Engineer: A proline sits on a strand in the middle of our site. The target is the bacteriophage SP-beta YorD domain-containing protein from Paenibacillus.

Its sequence is: MKEAIKVNLDGFYIEPTLVADSVTGVFPITELPEKESASTDFSNTEKSNEPVTVGYMVAVEVPTGLYKPRWNFDLEEWVEGLTQQEIDALHQKQQEPASTTEMIGRQLVELKLQSMQQKNEIDSLKQQLANAQTSK

The starting minibinder is: SDEREARRFARRLMRAIKRVEKTGDPEAVERLILLYFRYHRKFRDLILENPDLFELFRKLFRALIRAADRIERRAR

In silico complex, binder last:
Amino acid sequence: MKEAIKVNLDGFYIEPTLVADSVTGVFPITELPEKESASTDFSNTEKSNEPVTVGYMVAVEVPTGLYKPRWNFDLEEWVEGLTQQEIDALHQKQQEPASTTEMIGRQLVELKLQSMQQKNEIDSLKQQLANAQTSK
Amino acid sequence: SDEREARRFARRLMRAIKRVEKTGDPEAVERLILLYFRYHRKFRDLILENPDLFELFRKLFRALIRAADRIERRAR
């Protein structure tokens, strides 16, 4: 048994499946049109019973390192489906959650230090107050 | 959250794969494969939107296939 990938018409990875080791290549996935879809206007009643390709089964292993695998039907290979701008946006999004968590952690440490400093200041003021009660 | 649940499932499944490799139980491997497909379908949109989670689920599936192949060879 080996991995094969269902892709949409544009070649984007949808979901994995299992096929026999002997299965190789790319195969169309077809479906019959839904009967109610012909209820739209009046023009295209022909072809309503013909199978329609809705995607492909790709029995080619997806390489590592792709953010969003896309099957290129012309090159017959897996390619990167995200643009560089999309990849950059993903990195900024991941940094934001990590940066937010890091910021919260630093704020907690700062609050704890401030609390200790405030306690020390209160103790010092208590001492000054006790001293002042005996003189003026 | 769905992401935390998906990552927890992935960790549980990886441990189960290692356990099944030791016991050599082919029915257990089949159940893990079916469970993988159920959860991949459950988290499909999340997996497709998150490259790190996508890679994690691919690694799981490859580990399942390797475990199934290894157990089949032992049974022969």

How do they meet?

Analyst: All structures and binding effects here are computed, with nothing measured. The binder's second helix lies along the target strand carrying E15, P16, T17 and L18. Its third helix reaches from the target's E3 across Y13 to Y67 and P69.

Engineer: The first trial makes two binder edits, R44E and D52T. R44 forms a salt bridge with the target's E15, and D52 hydrogen-bonds to its Q94.

Analyst: The pair underperforms in silico, and no reliable pose emerges. A glutamate facing E15 probably turns attraction into repulsion, though D52T may contribute too.

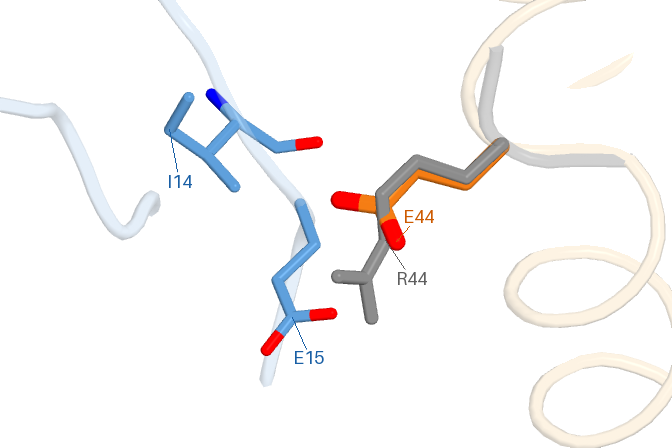
R44E, laid onto the earlier pose near target I14 and E15, with the old side chain gray, the new one orange and target residues blue. Dashes in these pictures mark polar contacts in a single prediction; the text follows the consensus of the predictions, so the two can differ.

Engineer: What about H40R with D52N? H40 rests against the target's E15 and P16, and D52 still has its bond to Q94.

Analyst: This variant is predicted to bind worse, again with an uncertain placement. A flexible arginine may cover the proline less well than a ring. However, both trials replace D52, so that loss could also be responsible.

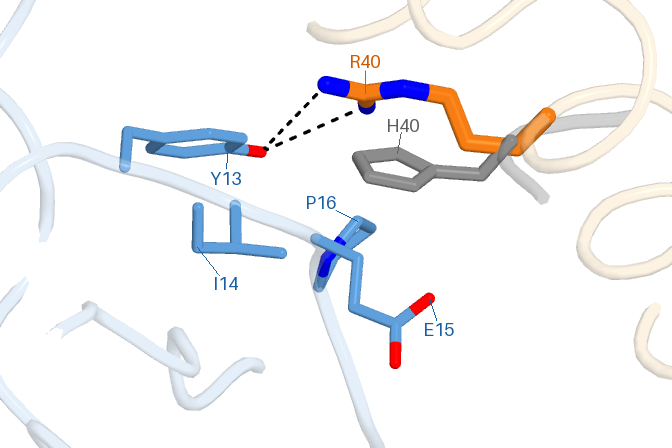
H40R beside target Y13, I14, E15 and P16.

Engineer: Next is H40Y alone, at that same contact with E15 and P16.

Analyst: It comes out far ahead in the prediction and becomes the running best. Tyrosine keeps those contacts, adds packing against the target's I14 and hydrogen-bonds to that residue's backbone. The binder's Y36 also reaches P16, and its F61 reaches T17. The larger ring likely covers the strand better while its hydroxyl anchors it.

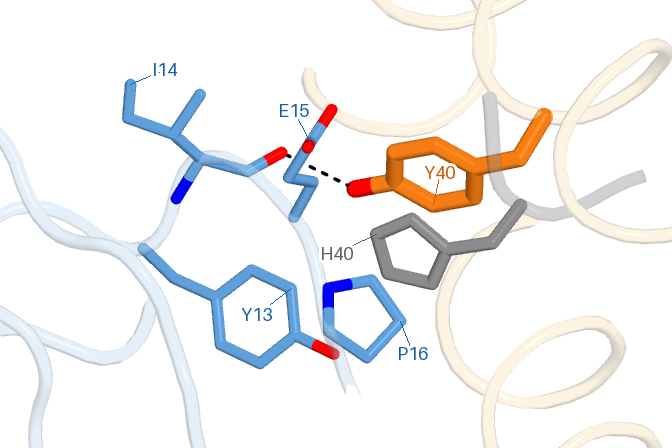
H40Y with target Y13, I14, E15 and P16.

Engineer: On that design, how do L48V and F61Y fare? L48 only grazes the target's Y13 and I14, while F61 lies against its E3, P16, T17 and L18.

Analyst: The calculation strongly disfavors them and finds no dependable pose. F61 is central, and an added hydroxyl could be crowded there or buried without a partner. The shorter valine cannot be ruled out as a cause.

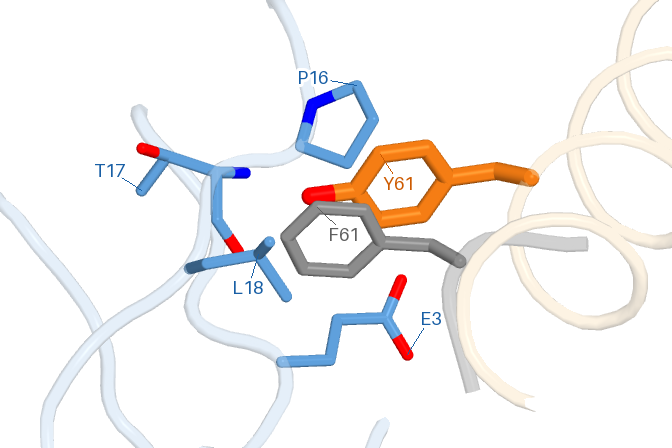
F61Y among target E3, P16, T17 and L18.

Engineer: Then come R12D and D69N. R12 has no lasting target contact, and D69 hydrogen-bonds to the backbone of the target's M1.

Analyst: Together they outperform the running best in silico, so both are carried forward. N69 keeps the bond and also packs against M1, while D12 stays clear of the target. The pose shifts, and the binder's R58 loses a salt bridge to the target's E3. A neutral amide may settle against methionine more easily than a charged group, but neither edit is tested alone.

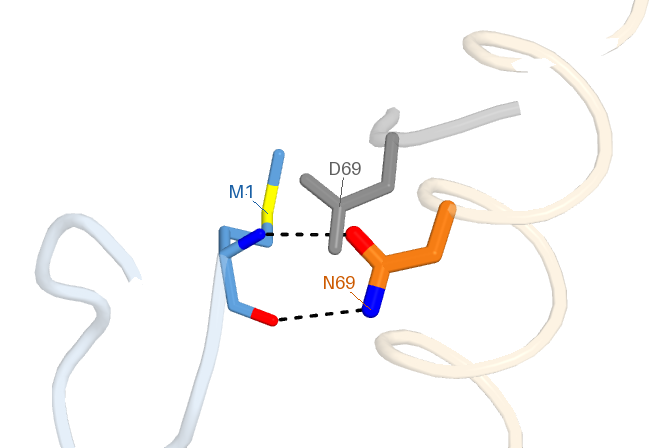
D69N next to target M1.

Engineer: What does D2M do? The binder's D2 has no regular partner on the target.

Analyst: The prediction is about level, so the running best stays. The pose moves, but methionine finds no steady contact either.

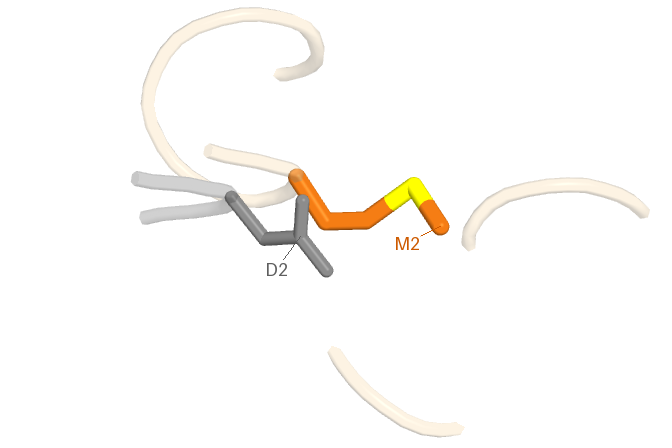
D2M, with no target residue close enough to draw.

Engineer: Now E3D with Y36R. The binder's own E3 sits near the like charge of the target's E102, and Y36 just brushes the target's P16.

Analyst: That combination falls far behind in the prediction. D3 has no stable contact, R36 packs against P16, and the binder's R44 meets the target's I14 in a shifted pose. These contacts don't explain the drop. Losing the aromatic ring might unsettle the binder's own packing, but the two edits cannot be separated.

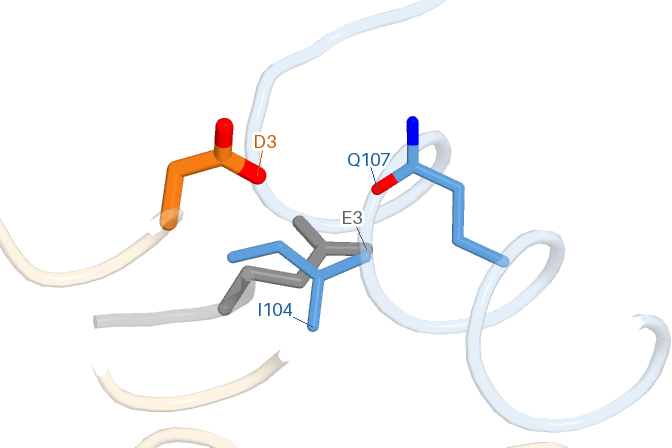
E3D near target I104 and Q107, with the old binder laid onto the new pose.

Engineer: And I65V? I65 nestles against the target's M1, K2, E3 and L18.

Analyst: Predicted binding is essentially unchanged, and isoleucine stays. Valine holds on to M1 and L18 but gives up K2 and E3, while the binder's F37 loses the target's T17. The contacts with hydrophobic neighbors may be the ones that matter.

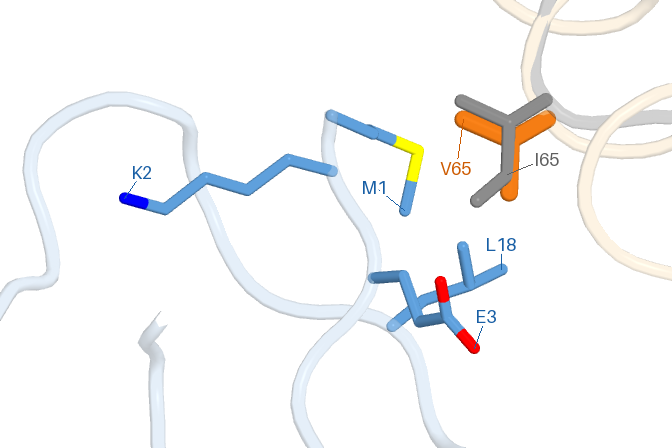
I65V with target M1, K2, E3 and L18.

Engineer: D45E changes a second-helix residue that makes no consistent target contact.

Analyst: The calculation has no real preference, so D45 remains. Glutamate keeps the charge, and its extra length reaches no partner.

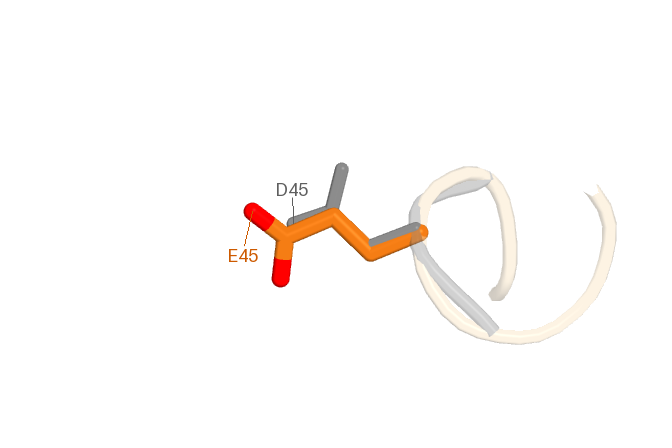
D45E, with no target residue within drawing range.

Engineer: How about R11K in the first helix? R11 also has no steady hold on the target.

Analyst: It performs about the same in silico and is not kept. Lysine is equally unengaged, so swapping one positive side chain for another probably changes little.

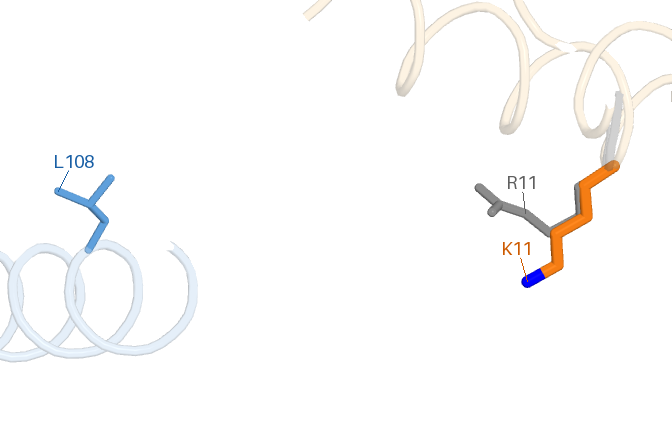
R11K with target L108.

Engineer: F37Y edits a ring that lies on the target's P16 and T17.

Analyst: The two come out roughly even in the prediction, and F37 stays. Tyrosine packs against the target's E15 instead and hydrogen-bonds to the P16 backbone. The new bond may simply offset the packing it gives up.

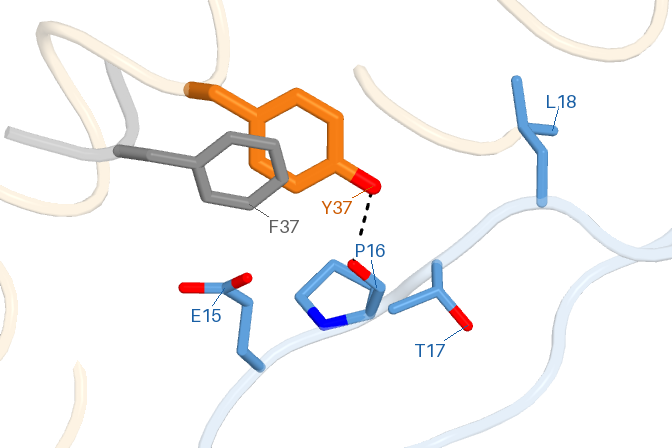
F37Y along target E15, P16, T17 and L18.

Engineer: What happens with E55L? E55 makes only glancing contact with the target's L66.

Analyst: This design is predicted to bind better and takes over as the running best. Leucine packs against the target's G65 and Y67, and the binder's F37 gains L18. The binder's R58 regains its salt bridge to the target's E3 and hydrogen-bonds to Y13, letting go of the V62 backbone. A nonpolar side chain probably suits this loop, where glutamate has no evident charge partner.

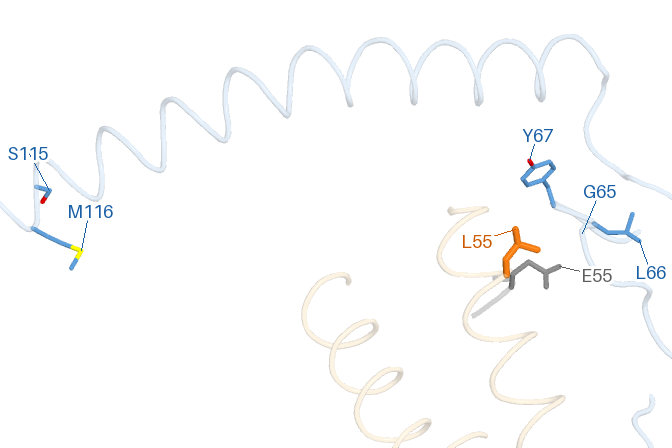
E55L with target G65, L66, Y67, S115 and M116.

Engineer: With L55 in place, I65V comes up again. I65 still touches the target's M1, K2, E3 and L18.

Analyst: Once more the calculation is indifferent, and I65 is retained. Valine now only skims M1, K2 and L18, which suggests that the position tolerates a looser fit.

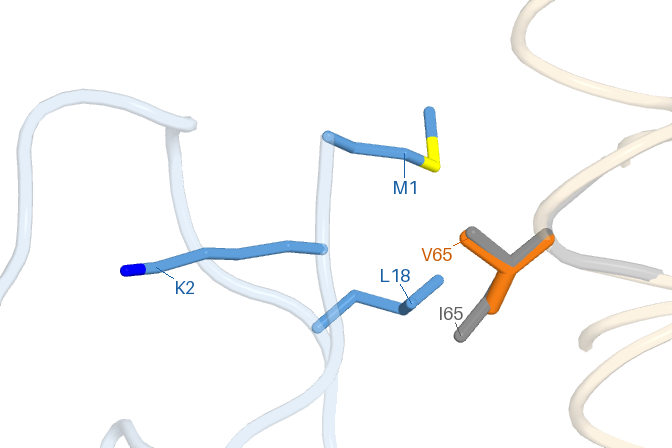
I65V near target M1, K2 and L18, with the old binder laid onto the new pose.

Engineer: Suppose Y40F is paired with I65L. Y40 bonds to the target's I14 backbone and covers E15 and P16, while I65 has the same neighbors as before.

Analyst: The pair underperforms by a wide margin in silico. F40 still covers E15 and P16 but cannot make the hydrogen bond. L65 has only faint contact with the target's E3 and L18, and the binder's F61 loses T17. Since valine's looser fit at 65 is tolerated, the missing hydroxyl is the likelier cause, although leucine branches differently and could also interfere.

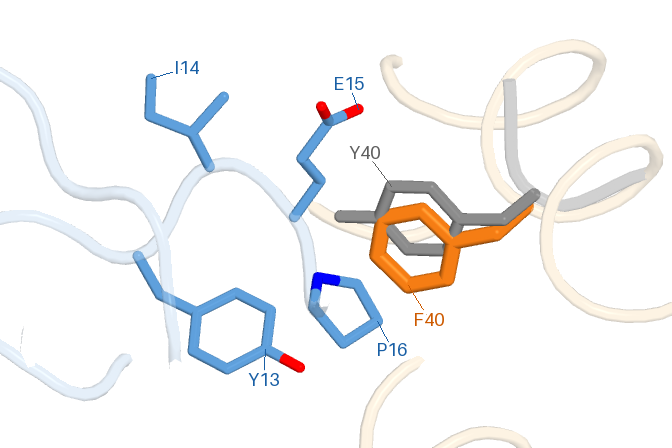
Y40F beside target Y13, I14, E15 and P16.

Engineer: Next are F54K and R58Y. F54 sits against the target's Y13, Y67 and P69. R58 pairs with its E3, hydrogen-bonds to Y13 and packs along Y13 and V62.

Analyst: Predicted binding is much worse, and the binder has no trustworthy placement. Lysine brings a charge to a patch of rings, while tyrosine cannot replace the salt bridge. Either could account for the result.

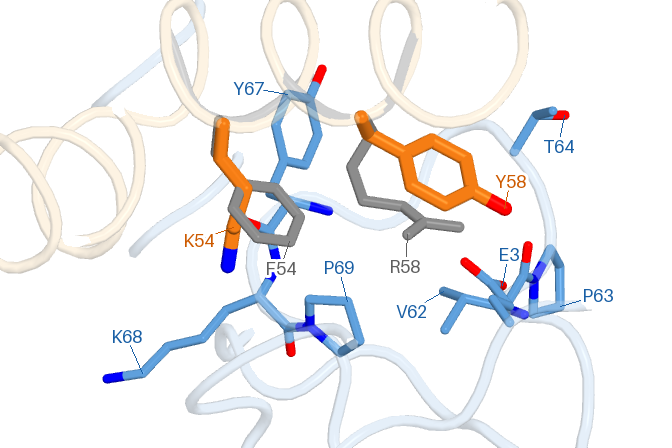
R58Y and F54K, laid onto the earlier pose near target E3, V62, P63, T64, Y67, K68 and P69.

Engineer: R70E reverses a charge on the third helix, at a residue with no persistent target contact.

Analyst: It is neither favored nor disfavored by the calculation, so R70 stays. Glutamate also makes no lasting contact, and the charge here appears to matter little.

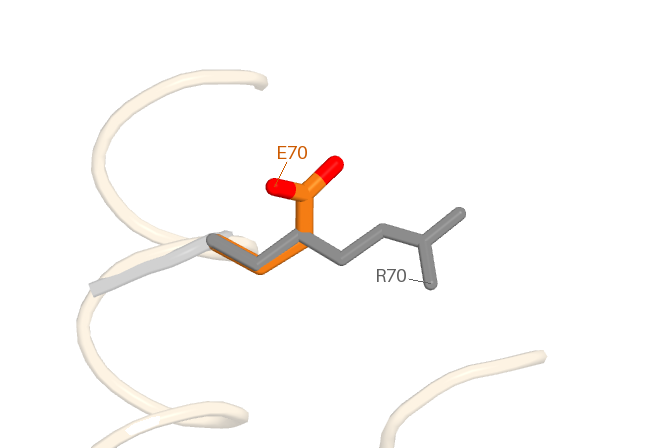
R70E, with no target residue near enough to show.

Engineer: What about F54L alone, against the target's Y13, Y67 and P69?

Analyst: It comes out behind in the prediction. Leucine keeps only Y13. The binder's L55 also loses G65 and Y67, and its F37 loses L18, although its Y36 and L48 pick up P16 and Y13, respectively. Being hydrophobic seems insufficient here, and the broad ring is probably needed to span the patch.

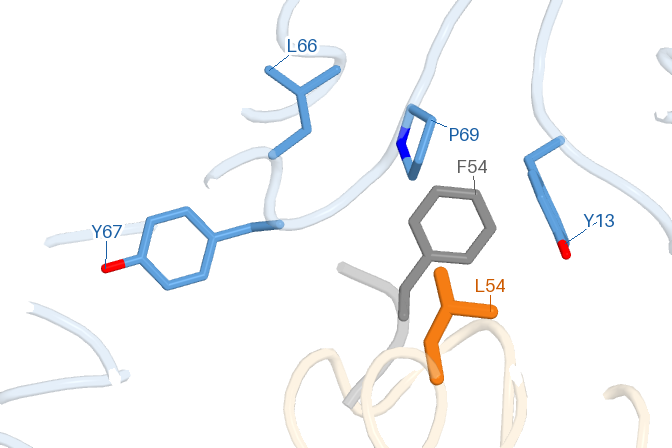
F54L with target Y13, L66, Y67 and P69.

Engineer: F43Y adds a hydroxyl to a binder ring that doesn't regularly meet the target.

Analyst: The result is a near tie in silico, leaving F43 in place. The hydroxyl finds no steady target partner.

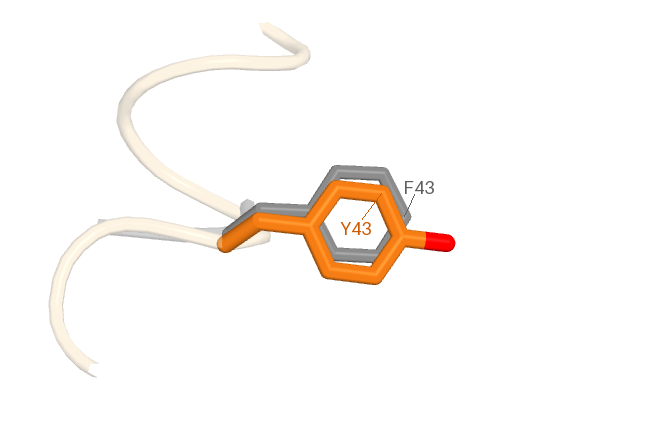
F43Y, with no target residue close enough to appear.

Engineer: And L55Q? L55 leans on the target's G65 and Y67.

Analyst: The calculation disfavors it. Glutamine trades that packing for a hydrogen bond to the target's L66 backbone. The binder's R58 leaves Y13 for the V62 backbone, and its F37 loses L18, while its R62 gains a salt bridge to the target's E61. With glutamate and glutamine both trailing leucine, nonpolar packing seems worth more here than added polar bonds.

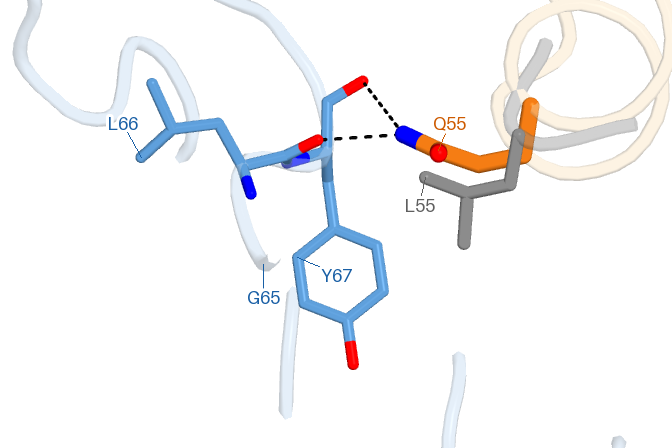
L55Q beside target G65, L66 and Y67.

Engineer: Which design is best overall?

Analyst: The one carrying R12D, H40Y, E55L and D69N. It is predicted to bind far better than the start, with a confidently modelled interface.

Its sequence is: SDEREARRFARDLMRAIKRVEKTGDPEAVERLILLYFRYYRKFRDLILENPDLFLLFRKLFRALIRAANRIERRAR

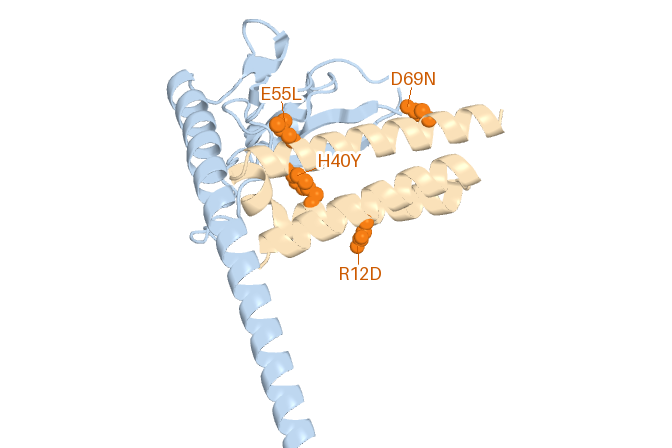
The final complex, with the target pale blue, the binder pale orange and side chains that differ from the start as orange spheres.

Engineer: So what does this target want from a binder?

Analyst: The predictions favor covering the target's P16 strand with aromatic rings: tyrosine at binder position 40, which also bonds to the I14 backbone, phenylalanine at 61, and either at 37. The binder's I33 adds packing on L18, and its R41 and R44 pair with the target's E15.

On the third helix, they favor phenylalanine at 54 over the target's Y13, Y67 and P69, flanked by the binder's P51 and a nonpolar leucine at 55. Arginine at 58 links the target's E3 and Y13. Near the target's M1, isoleucine or valine serves at 65, alongside the binder's A68 and N69.

The clearest things to avoid are a smaller side chain like leucine at 54 and a polar one at 55. Paired edits also caution against an acid at 44, dropping the hydroxyl at 40, adding one at 61, or replacing Y36, D52 or R58. Lone edits away from the interface barely move predicted binding.